# Editing a nanobody against a metal-sulfur cluster biosynthetic enzyme

A histidine sits on the N-terminal helix of this target, a metal-sulfur cluster biosynthetic enzyme from Lactobacillaceae. Its ring is versatile, able to stack against other side chains and to donate or accept hydrogen bonds.

Target sequence, possibly a single domain: MDESQHNRIMAVLTTVIDPELRLDVVNLGFINQVTFDQSGLLVIKLDSATMGCPISAIIEALVKEALAVLPEVVSVRVEHVWQPQWAINHMSPFARMSLGLY

Starting nanobody: QVQLVESGGGLVQPGRSLRLSCAASGYSISYFPAAWYRQAPGKQRELVASIDGNGNTKYADSVKGRFTISRDNGKNTVYLQMNSLKPEDTAVYYCNVWGSKYWGQGTQVTVSS

The two are predicted to dock like this:
């Protein structure tokens, strides 16, 4: 994945807002890894706090919808990473303060 | 994976300035949250400054107005400009990217007469 592809993908991800926390998924520390191959497959690994969390499914759907605007992306696969488990220290300091978490 | 290398530390007199650099390789860190932490001997590591993917910044009260975090995505590098250095700023400074995922080895900053 070259720099230009990375930047376009990440710019889109910063527009994906968690509906309950009202912060973007990058600030919330949900993005574990982004990979994009020559076949047009984009894989987004999301950090999860719990296995099978319903919020993770909502975020997955929002991520897939947002990334559909990128013409070079043929398909989007979202994978959920449980280890290491998402924790508050994955959030940016801006996000922690926005939520009152010190 | 991502490799982070800090540089720019050293021994300086009080009131002087230093600029720390954190160069990333192996992966682009553009749009990911980045931060500088510091740890003085016998103390816990503390947040000094942070910048998120949207450019929002946050600073510890002890450094507000003196330190500035910034990034240069073209060089895949995060910076900490430290002005008006004080002896209490003496610590090992660590670069962190992607929340708790990637850390540098640290660079020593010593402020003393």
């Amino acid at each position: 994945m070259d720099e230009s592809q990375h930047n376009r993908i990440m710019a889109v991800l910063t527009t994906v807002i968690d509906p309950e926390l009202r912060l973007d998924v990058v600030n919330l520390g949900f993005i574990n890894q982004v990979t994009f191959d020559q076949s047009g497959l984009l894989v987004i690994k999301l950090d999860s706090a719990t296995m099978g969390c319903p919020i993770s499914a909502i975020i997955e759907a929002l991520v897939k919808e947002a990334l559909a605007v990128l013409p070079e992306v043929v398909s989007v696969r979202v994978e959920h990473v449980w280890q290491p488990q998402w924790a508050i220290n994955h959030m940016s300091p801006f996000a922690r303060m926005s939520l009152g978490l010190y | 994976q991502v490799q982070l290398v800090e540089s720019g530390g050293g021994l300086v007199q009080p009131g002087r300035s230093l600029r720390l650099s954190c160069a990333a390789s192996g992966y682009s860190i553009s749009y990911f949250p980045a931060a500088w932490y510091r740890q003085a001997p016998g103390k816990q590591r503390e947040l000094v400054a942070s910048i998120d993917g949207n450019g929002n910044t946050k600073y510890a009260d002890s450094v507000k107005g003196r330190f500035t975090i910034s990034r240069d995505n073209g060089k895949n590098t995060v910076y900490l400009q430290m002005n008006s250095l004080k002896p209490e700023d003496t610590a090992v400074y660590y670069c962190n990217v992607w929340g708790s995922k990637y850390w540098g080895q640290g660079t020593q900053v010593t402020v003393s007469s």

Every structure below, and every gain, loss or tie, was estimated by computation rather than measured. Residues are numbered sequentially along each chain, without an antibody numbering scheme. Each variant was built on the baseline, the best design up to that point, and compared with it. Edits always refer to the binder.

## Across the binding loops

The starting nanobody had no reliably modelled position on the target, so its residues had no contacts that could be trusted. The first variant, p.Ser30Tyr, replaced a small polar side chain in CDR1 with an aromatic ring. It was disfavored by the calculation, and the placement stayed uncertain.

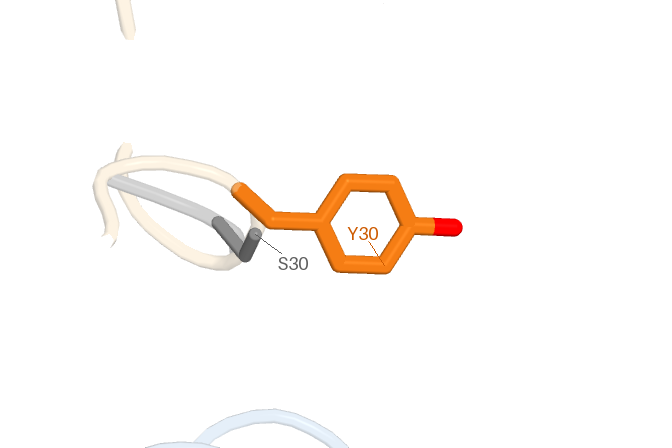
The p.Ser30Tyr site, with the old binder overlaid on the new pose, the old side chain gray and the new one orange; target residues, blue in these close-ups, are too distant to appear. Each close-up shows one of several predicted models, with close polar atoms joined by dashes; the text follows the consensus of the predictions, so the two can differ.

Also in CDR1, p.Pro33Gly exchanged the most constrained backbone for the most flexible. The modelled interface was essentially unchanged and still poorly defined, so proline stayed.

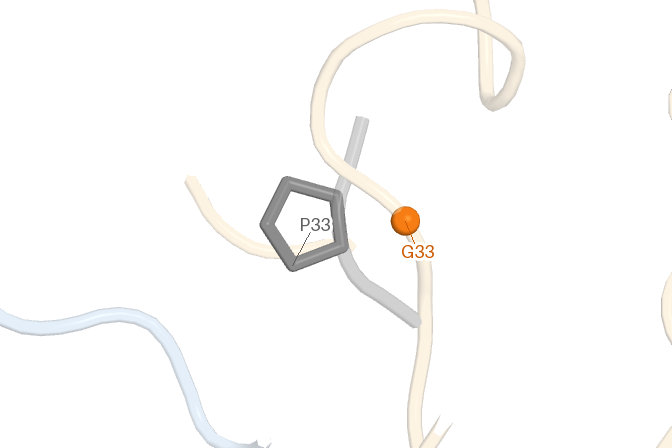
An overlay of the old binder on the p.Pro33Gly pose, with no target residue near enough to draw.

In CDR3, p.Trp98Ala cut a large indole down to a methyl group. This was predicted to weaken binding. Losing nonpolar surface might have mattered, but there was no dependable pose to support that idea.

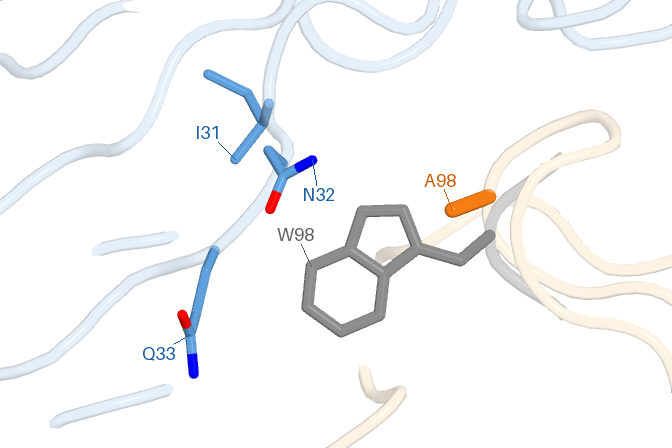
The p.Trp98Ala edit near target Ile31, Asn32 and Gln33.

With p.Tyr31Gln, a CDR1 ring became a flexible amide. The edit was expected to hurt, and the binder's position remained unresolved.

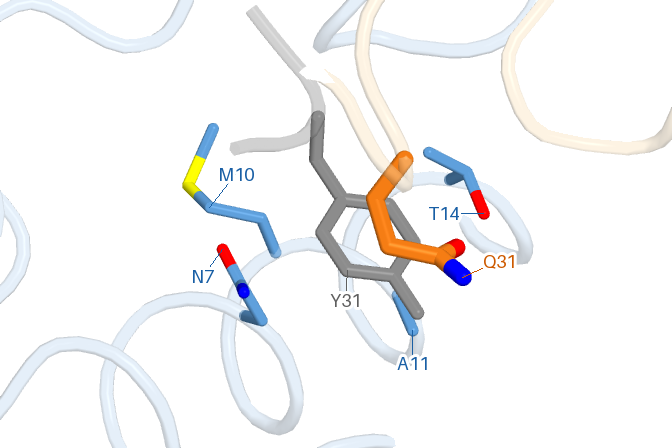
The p.Tyr31Gln edit beside target Asn7, Met10, Ala11 and Thr14.

Another CDR1 ring gave way to a branched aliphatic side chain in p.Tyr27Ile. The calculation disfavored it, with no credible contacts to show why.

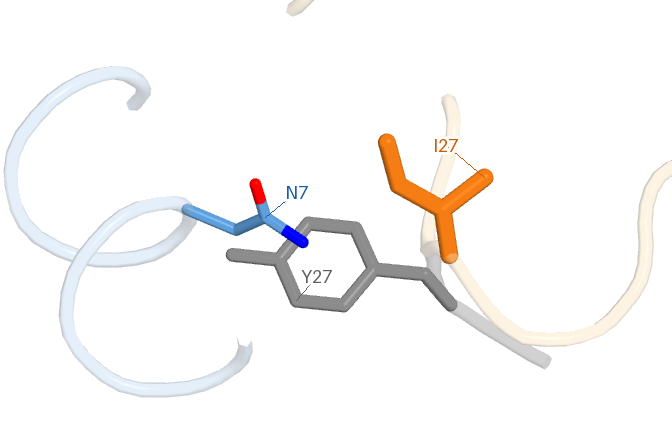
The p.Tyr27Ile edit and target Asn7, with the old binder overlaid on the new pose.

In CDR2, p.Ser50Glu added length and negative charge. The modelled interface deteriorated, and the placement was again doubtful.

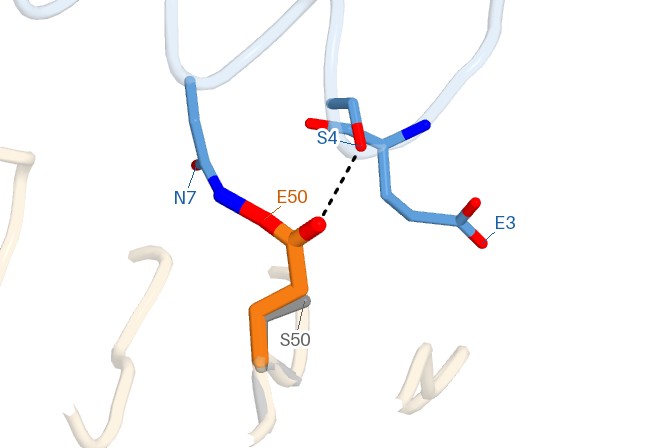
An overlay for p.Ser50Glu, showing target Glu3, Ser4 and Asn7.

Back in CDR1, p.Ser30Met traded a hydroxyl for a flexible nonpolar chain. Predicted binding weakened, still without a settled pose.

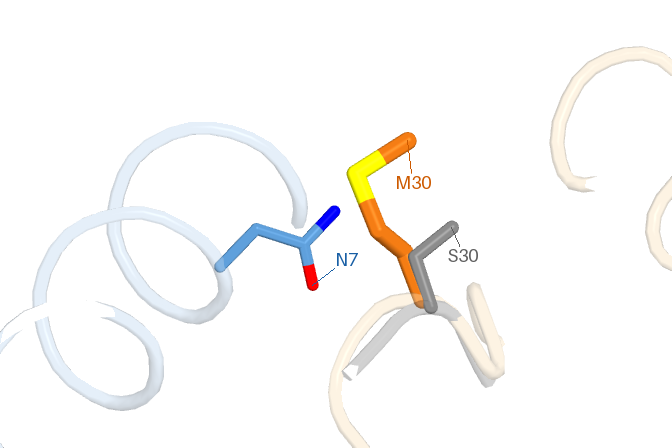
An overlay for p.Ser30Met, showing target Asn7.

The p.Ser30Phe variant put a nonpolar ring at the same position. It was disfavored and could not be placed reliably. Since tyrosine, methionine and phenylalanine had all lost to serine, the position seemed to prefer something small.

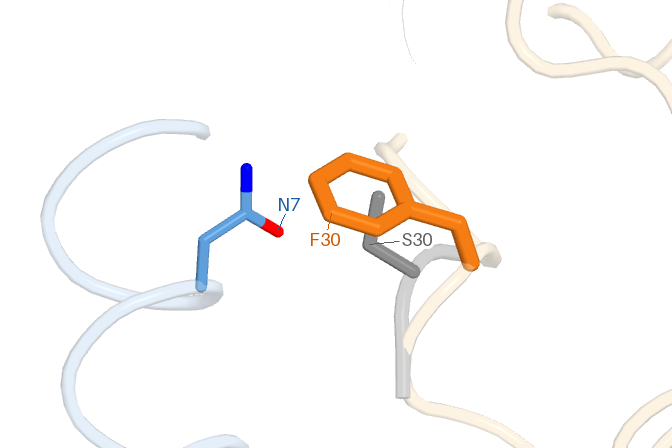
An overlay for p.Ser30Phe, showing target Asn7.

Two residues earlier, p.Ser28Tyr enlarged another CDR1 serine with no established partner. This was predicted to strengthen binding and became the baseline. A credible pose emerged, with binder Tyr28 lying against target Asp2, Glu3 and His6 and hydrogen-bonding to the Glu3 backbone. Tyrosine offers both a broad face and a polar tip, which probably suited this polar end of the target's N-terminal helix.

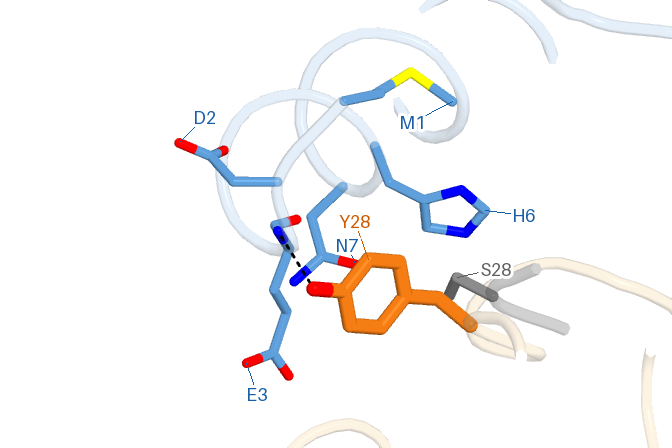
The p.Ser28Tyr edit among target Asp2, Glu3, His6 and Asn7.

Next, p.Phe32Leu shrank a CDR1 residue that had rested against target His6 and Met10. The modelled interface improved greatly, and the edit was carried forward. Leu32 itself only grazed Met10, but new contacts appeared elsewhere: binder Tyr37 met target Pro93, Trp98 met target Ile31, and Lys101 met target Asn32. Binder Ser100 lost a hydrogen bond to the backbone of target Asn89. The smaller side chain may have let the whole nanobody seat better, a reminder that an edit can pay off far from its own position.

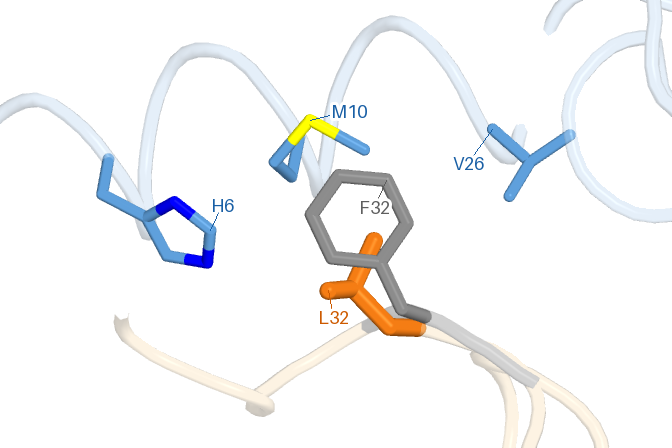
The p.Phe32Leu edit near target His6, Met10 and Val26.

## CDR3, CDR1 and the target's helices

In CDR3, p.Ser100Asp placed a carboxylate where serine had only brushed target Asn89 and His90. The calculation was indifferent, and serine stayed. Aspartate did lean on Asn89 and hydrogen-bond to it, but the cost of stripping water from a charged group may have cancelled the gain.

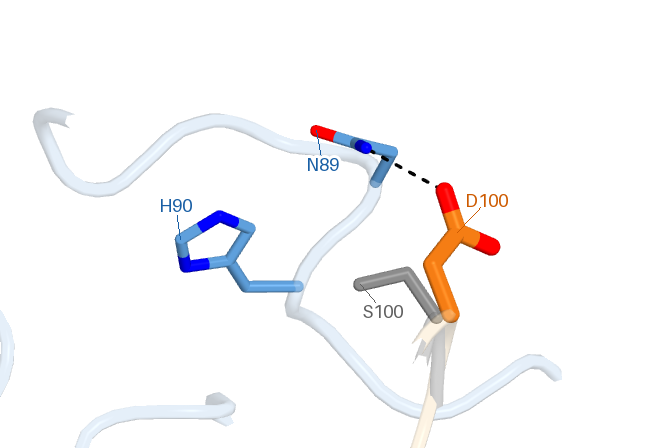
The p.Ser100Asp edit beside target Asn89 and His90.

The p.Tyr31Phe edit removed the hydroxyl from a ring that lay along target Asn7, Met10, Ala11 and Thr14. Predicted binding hardly moved, so the baseline kept tyrosine. Phenylalanine covered the same residues, suggesting that the ring did the work on this partly nonpolar face of the helix.

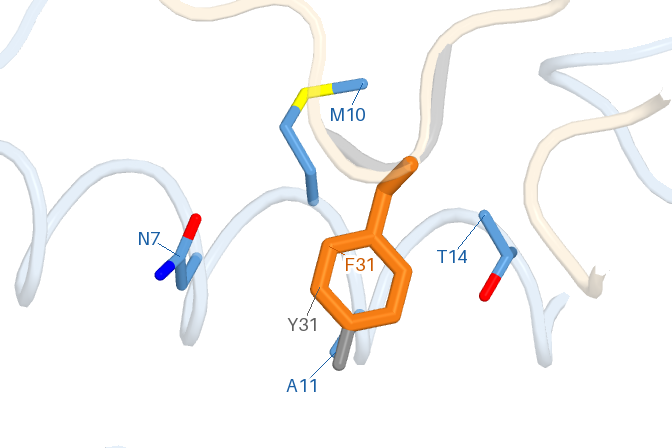
The p.Tyr31Phe edit against target Asn7, Met10, Ala11 and Thr14.

One variant combined p.Tyr28Ser with p.Tyr31Gly. Tyr28 had covered target Asp2, Glu3 and His6, with a hydrogen bond from its backbone to His6, while Tyr31 had spanned the stretch from Asn7 to Thr14. The modelled interface deteriorated sharply. Ser28 kept its hold on His6 and hydrogen-bonded to Asn7, but no longer reached Asp2 or Glu3. Gly31 made only glancing contact with target Met10, Thr14 and Val26, and binder Ser30 lost side-chain hydrogen bonds to His6 and Asn7. Removing both rings probably left too little of the helix covered, though the loss could not be divided between the edits.

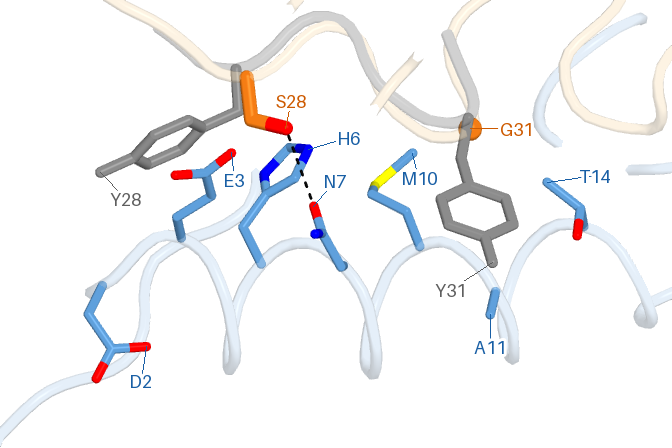
The p.Tyr28Ser and p.Tyr31Gly edits along the target's Asp2 to Thr14 stretch, including His6 and Met10.

The CDR3 edit p.Gly99Ser added a side chain where glycine had skimmed target His90, Met91 and Pro93. It was favored by the calculation and joined the baseline. Ser99 hydrogen-bonded to the backbone of target His90 and Ser92. A short hydroxyl-bearing side chain likely fitted because it could reach those main-chain groups while demanding little room.

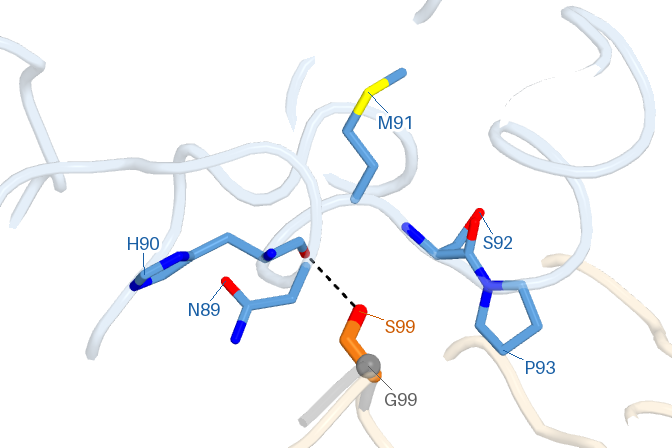
The p.Gly99Ser edit beside target His90, Met91, Ser92 and Pro93.

## CDR2 and the rest of the paratope

The next variant paired p.Tyr27Ile in CDR1 with p.Lys58Leu in CDR2. Tyr27 had touched target His6, and Lys58 had lain across target Phe94, Met97 and Ser98. Together the edits were expected to help, and both were kept. Ile27 had no persistent partner, whereas Leu58 nestled against target Pro93, Phe94 and Met97. Binder Ala35 and Tyr37 lost contact with Pro93, as did Leu47 with Met97.

Leucine plausibly suited this hydrophobic patch better than a charged lysine, but it was never tested alone. Nor did the earlier setback with p.Tyr27Ile settle that edit's role here, since it came from a different baseline with an uncertain pose.

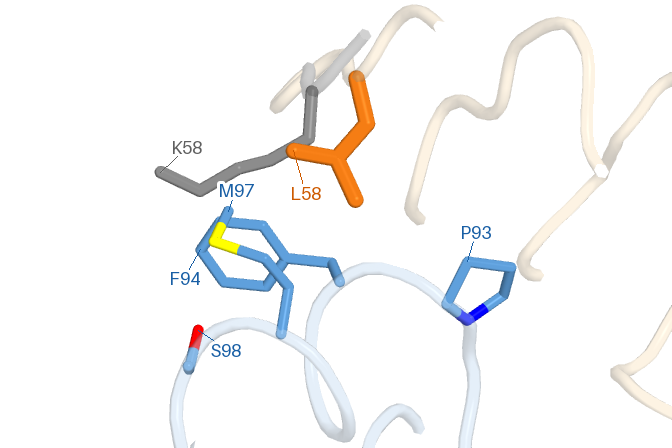
The p.Lys58Leu edit at target Pro93, Phe94, Met97 and Ser98.

Then came p.Tyr28Ser with p.Trp98Gly. Tyr28 had engaged target Asp2, Glu3 and His6, and Trp98 had leaned on target Ile31. The pair was predicted to weaken binding substantially. Ser28 made just a hydrogen bond to target Asn7, Gly98 found no steady partner, and binder Ser30 lost its hydrogen bonds to His6. Both loops had given up an aromatic contact, and either loss or both could have been responsible.

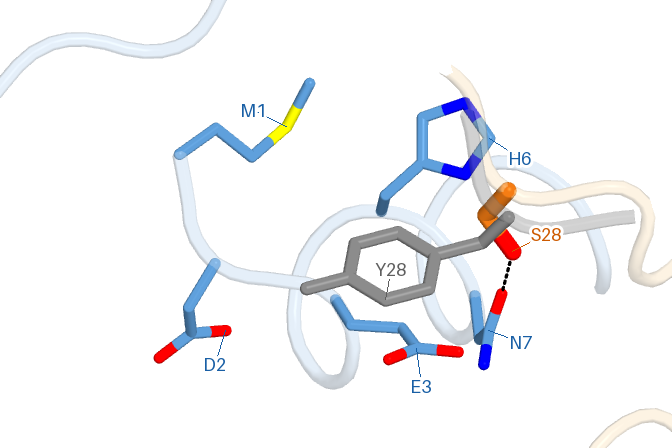
The p.Tyr28Ser edit near target Asp2, Glu3, His6 and Asn7.

Another pairing joined p.Tyr31Ile to p.Ser99Gly. Tyr31 had reached from target Asn7 to Thr14, while Ser99 had touched target His90 and bonded to the His90 and Ser92 backbone. The calculation disfavored this variant. Ile31 kept Asn7, Met10 and Ala11 but fell short of Thr14, and Gly99 only brushed target Asn89, His90 and Met91. Binder Leu32 gained a contact with target His6. Because serine had already beaten glycine at position 99, the lost hydrogen bonds were a likely cause, leaving isoleucine's own effect unclear.

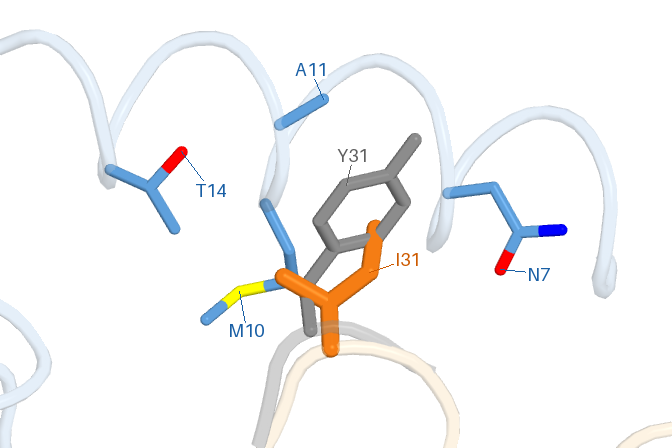
The p.Tyr31Ile edit against target Asn7, Met10, Ala11 and Thr14.

In CDR2, p.Asn54Asp charged a residue that had only marginal contact with target Thr14, Asp24 and Asn27. It was expected neither to help nor to hurt appreciably, and asparagine stayed. The new carboxylate sat near the like charge of Asp24. At the edge of the interface, water may have screened the repulsion.

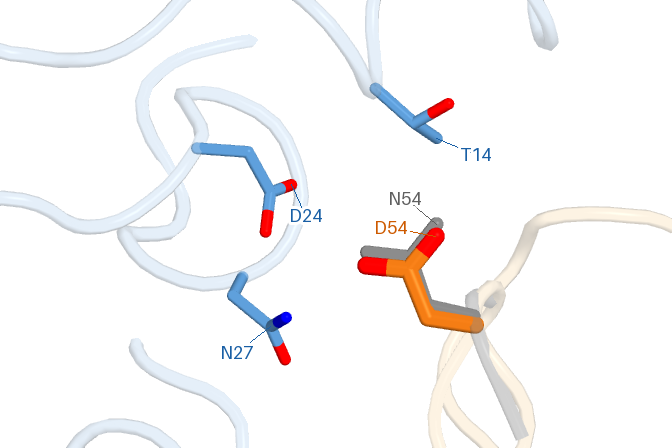
The p.Asn54Asp edit near target Thr14, Asp24 and Asn27.

In CDR1, p.Tyr28Gln was combined with p.Ser30Lys. Tyr28 had covered target Asp2, Glu3 and His6, and Ser30 had hydrogen-bonded to His6 and Asn7. Predicted binding weakened. Gln28 touched and hydrogen-bonded to Glu3 alone, while Lys30 merely rested against Asn7. Neither engaged His6, which probably contributed to the loss, although the edits were not separated.

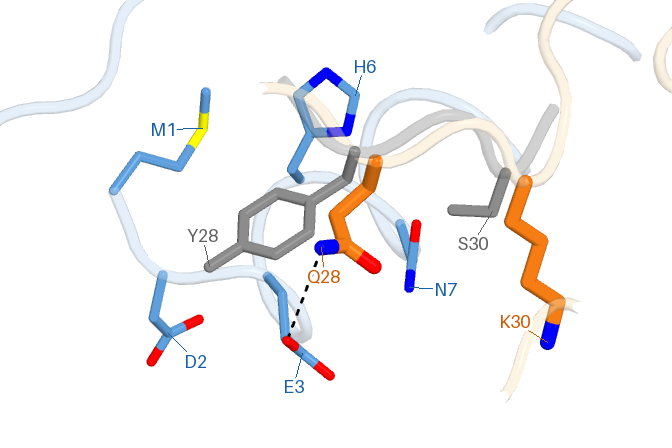
The p.Tyr28Gln and p.Ser30Lys edits near target Asp2, Glu3, His6 and Asn7.

## The whole interface

The best design carried p.Tyr27Ile, p.Ser28Tyr, p.Phe32Leu, p.Lys58Leu and p.Gly99Ser. The calculation strongly favored it over the starting nanobody and modelled its interface with confidence.

Final nanobody: QVQLVESGGGLVQPGRSLRLSCAASGIYISYLPAAWYRQAPGKQRELVASIDGNGNTLYADSVKGRFTISRDNGKNTVYLQMNSLKPEDTAVYYCNVWSSKYWGQGTQVTVSS

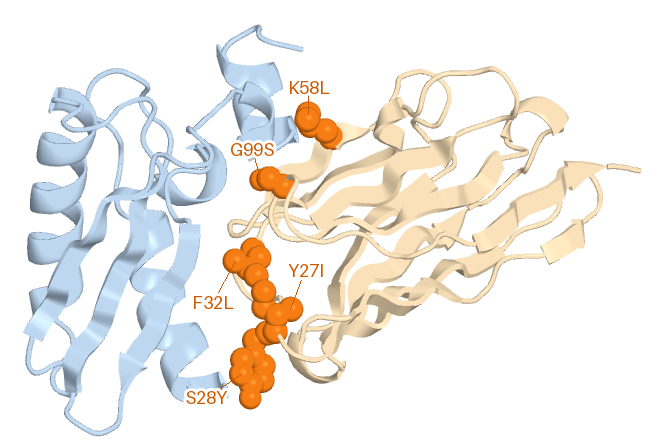
The final complex, with the target pale blue, the binder pale orange and the side chains that differ from the start as orange spheres.

Along the target's N-terminal helix, the predictions favored a CDR1 that mixed rings with a small hydrogen-bonding residue. That meant tyrosine at binder position 28 against target Asp2, Glu3 and His6, serine at 30 bonding to His6 and Asn7, and tyrosine or phenylalanine at 31 over Met10 and its neighbors. Leucine did much better than phenylalanine at 32, despite touching less.

Elsewhere they favored serine at binder position 99 for the backbone of target His90 and Ser92, and retaining Trp98 against target Ile31. Leucine at 58 matched the hydrophobic patch of target Pro93, Phe94 and Met97, though its support came only from a paired edit. Untested hydrogen bonds completed the modelled interface, from binder Tyr37, Asp52 and Lys101 to target Arg96, Asn27 and the Asn32 backbone, respectively.

The predictions argued against large side chains at binder position 30, against giving up the rings at 28, 31 or 98, and against glycine at 99. Negative charge brought no computed benefit at 54 or 100, even where it added a hydrogen bond.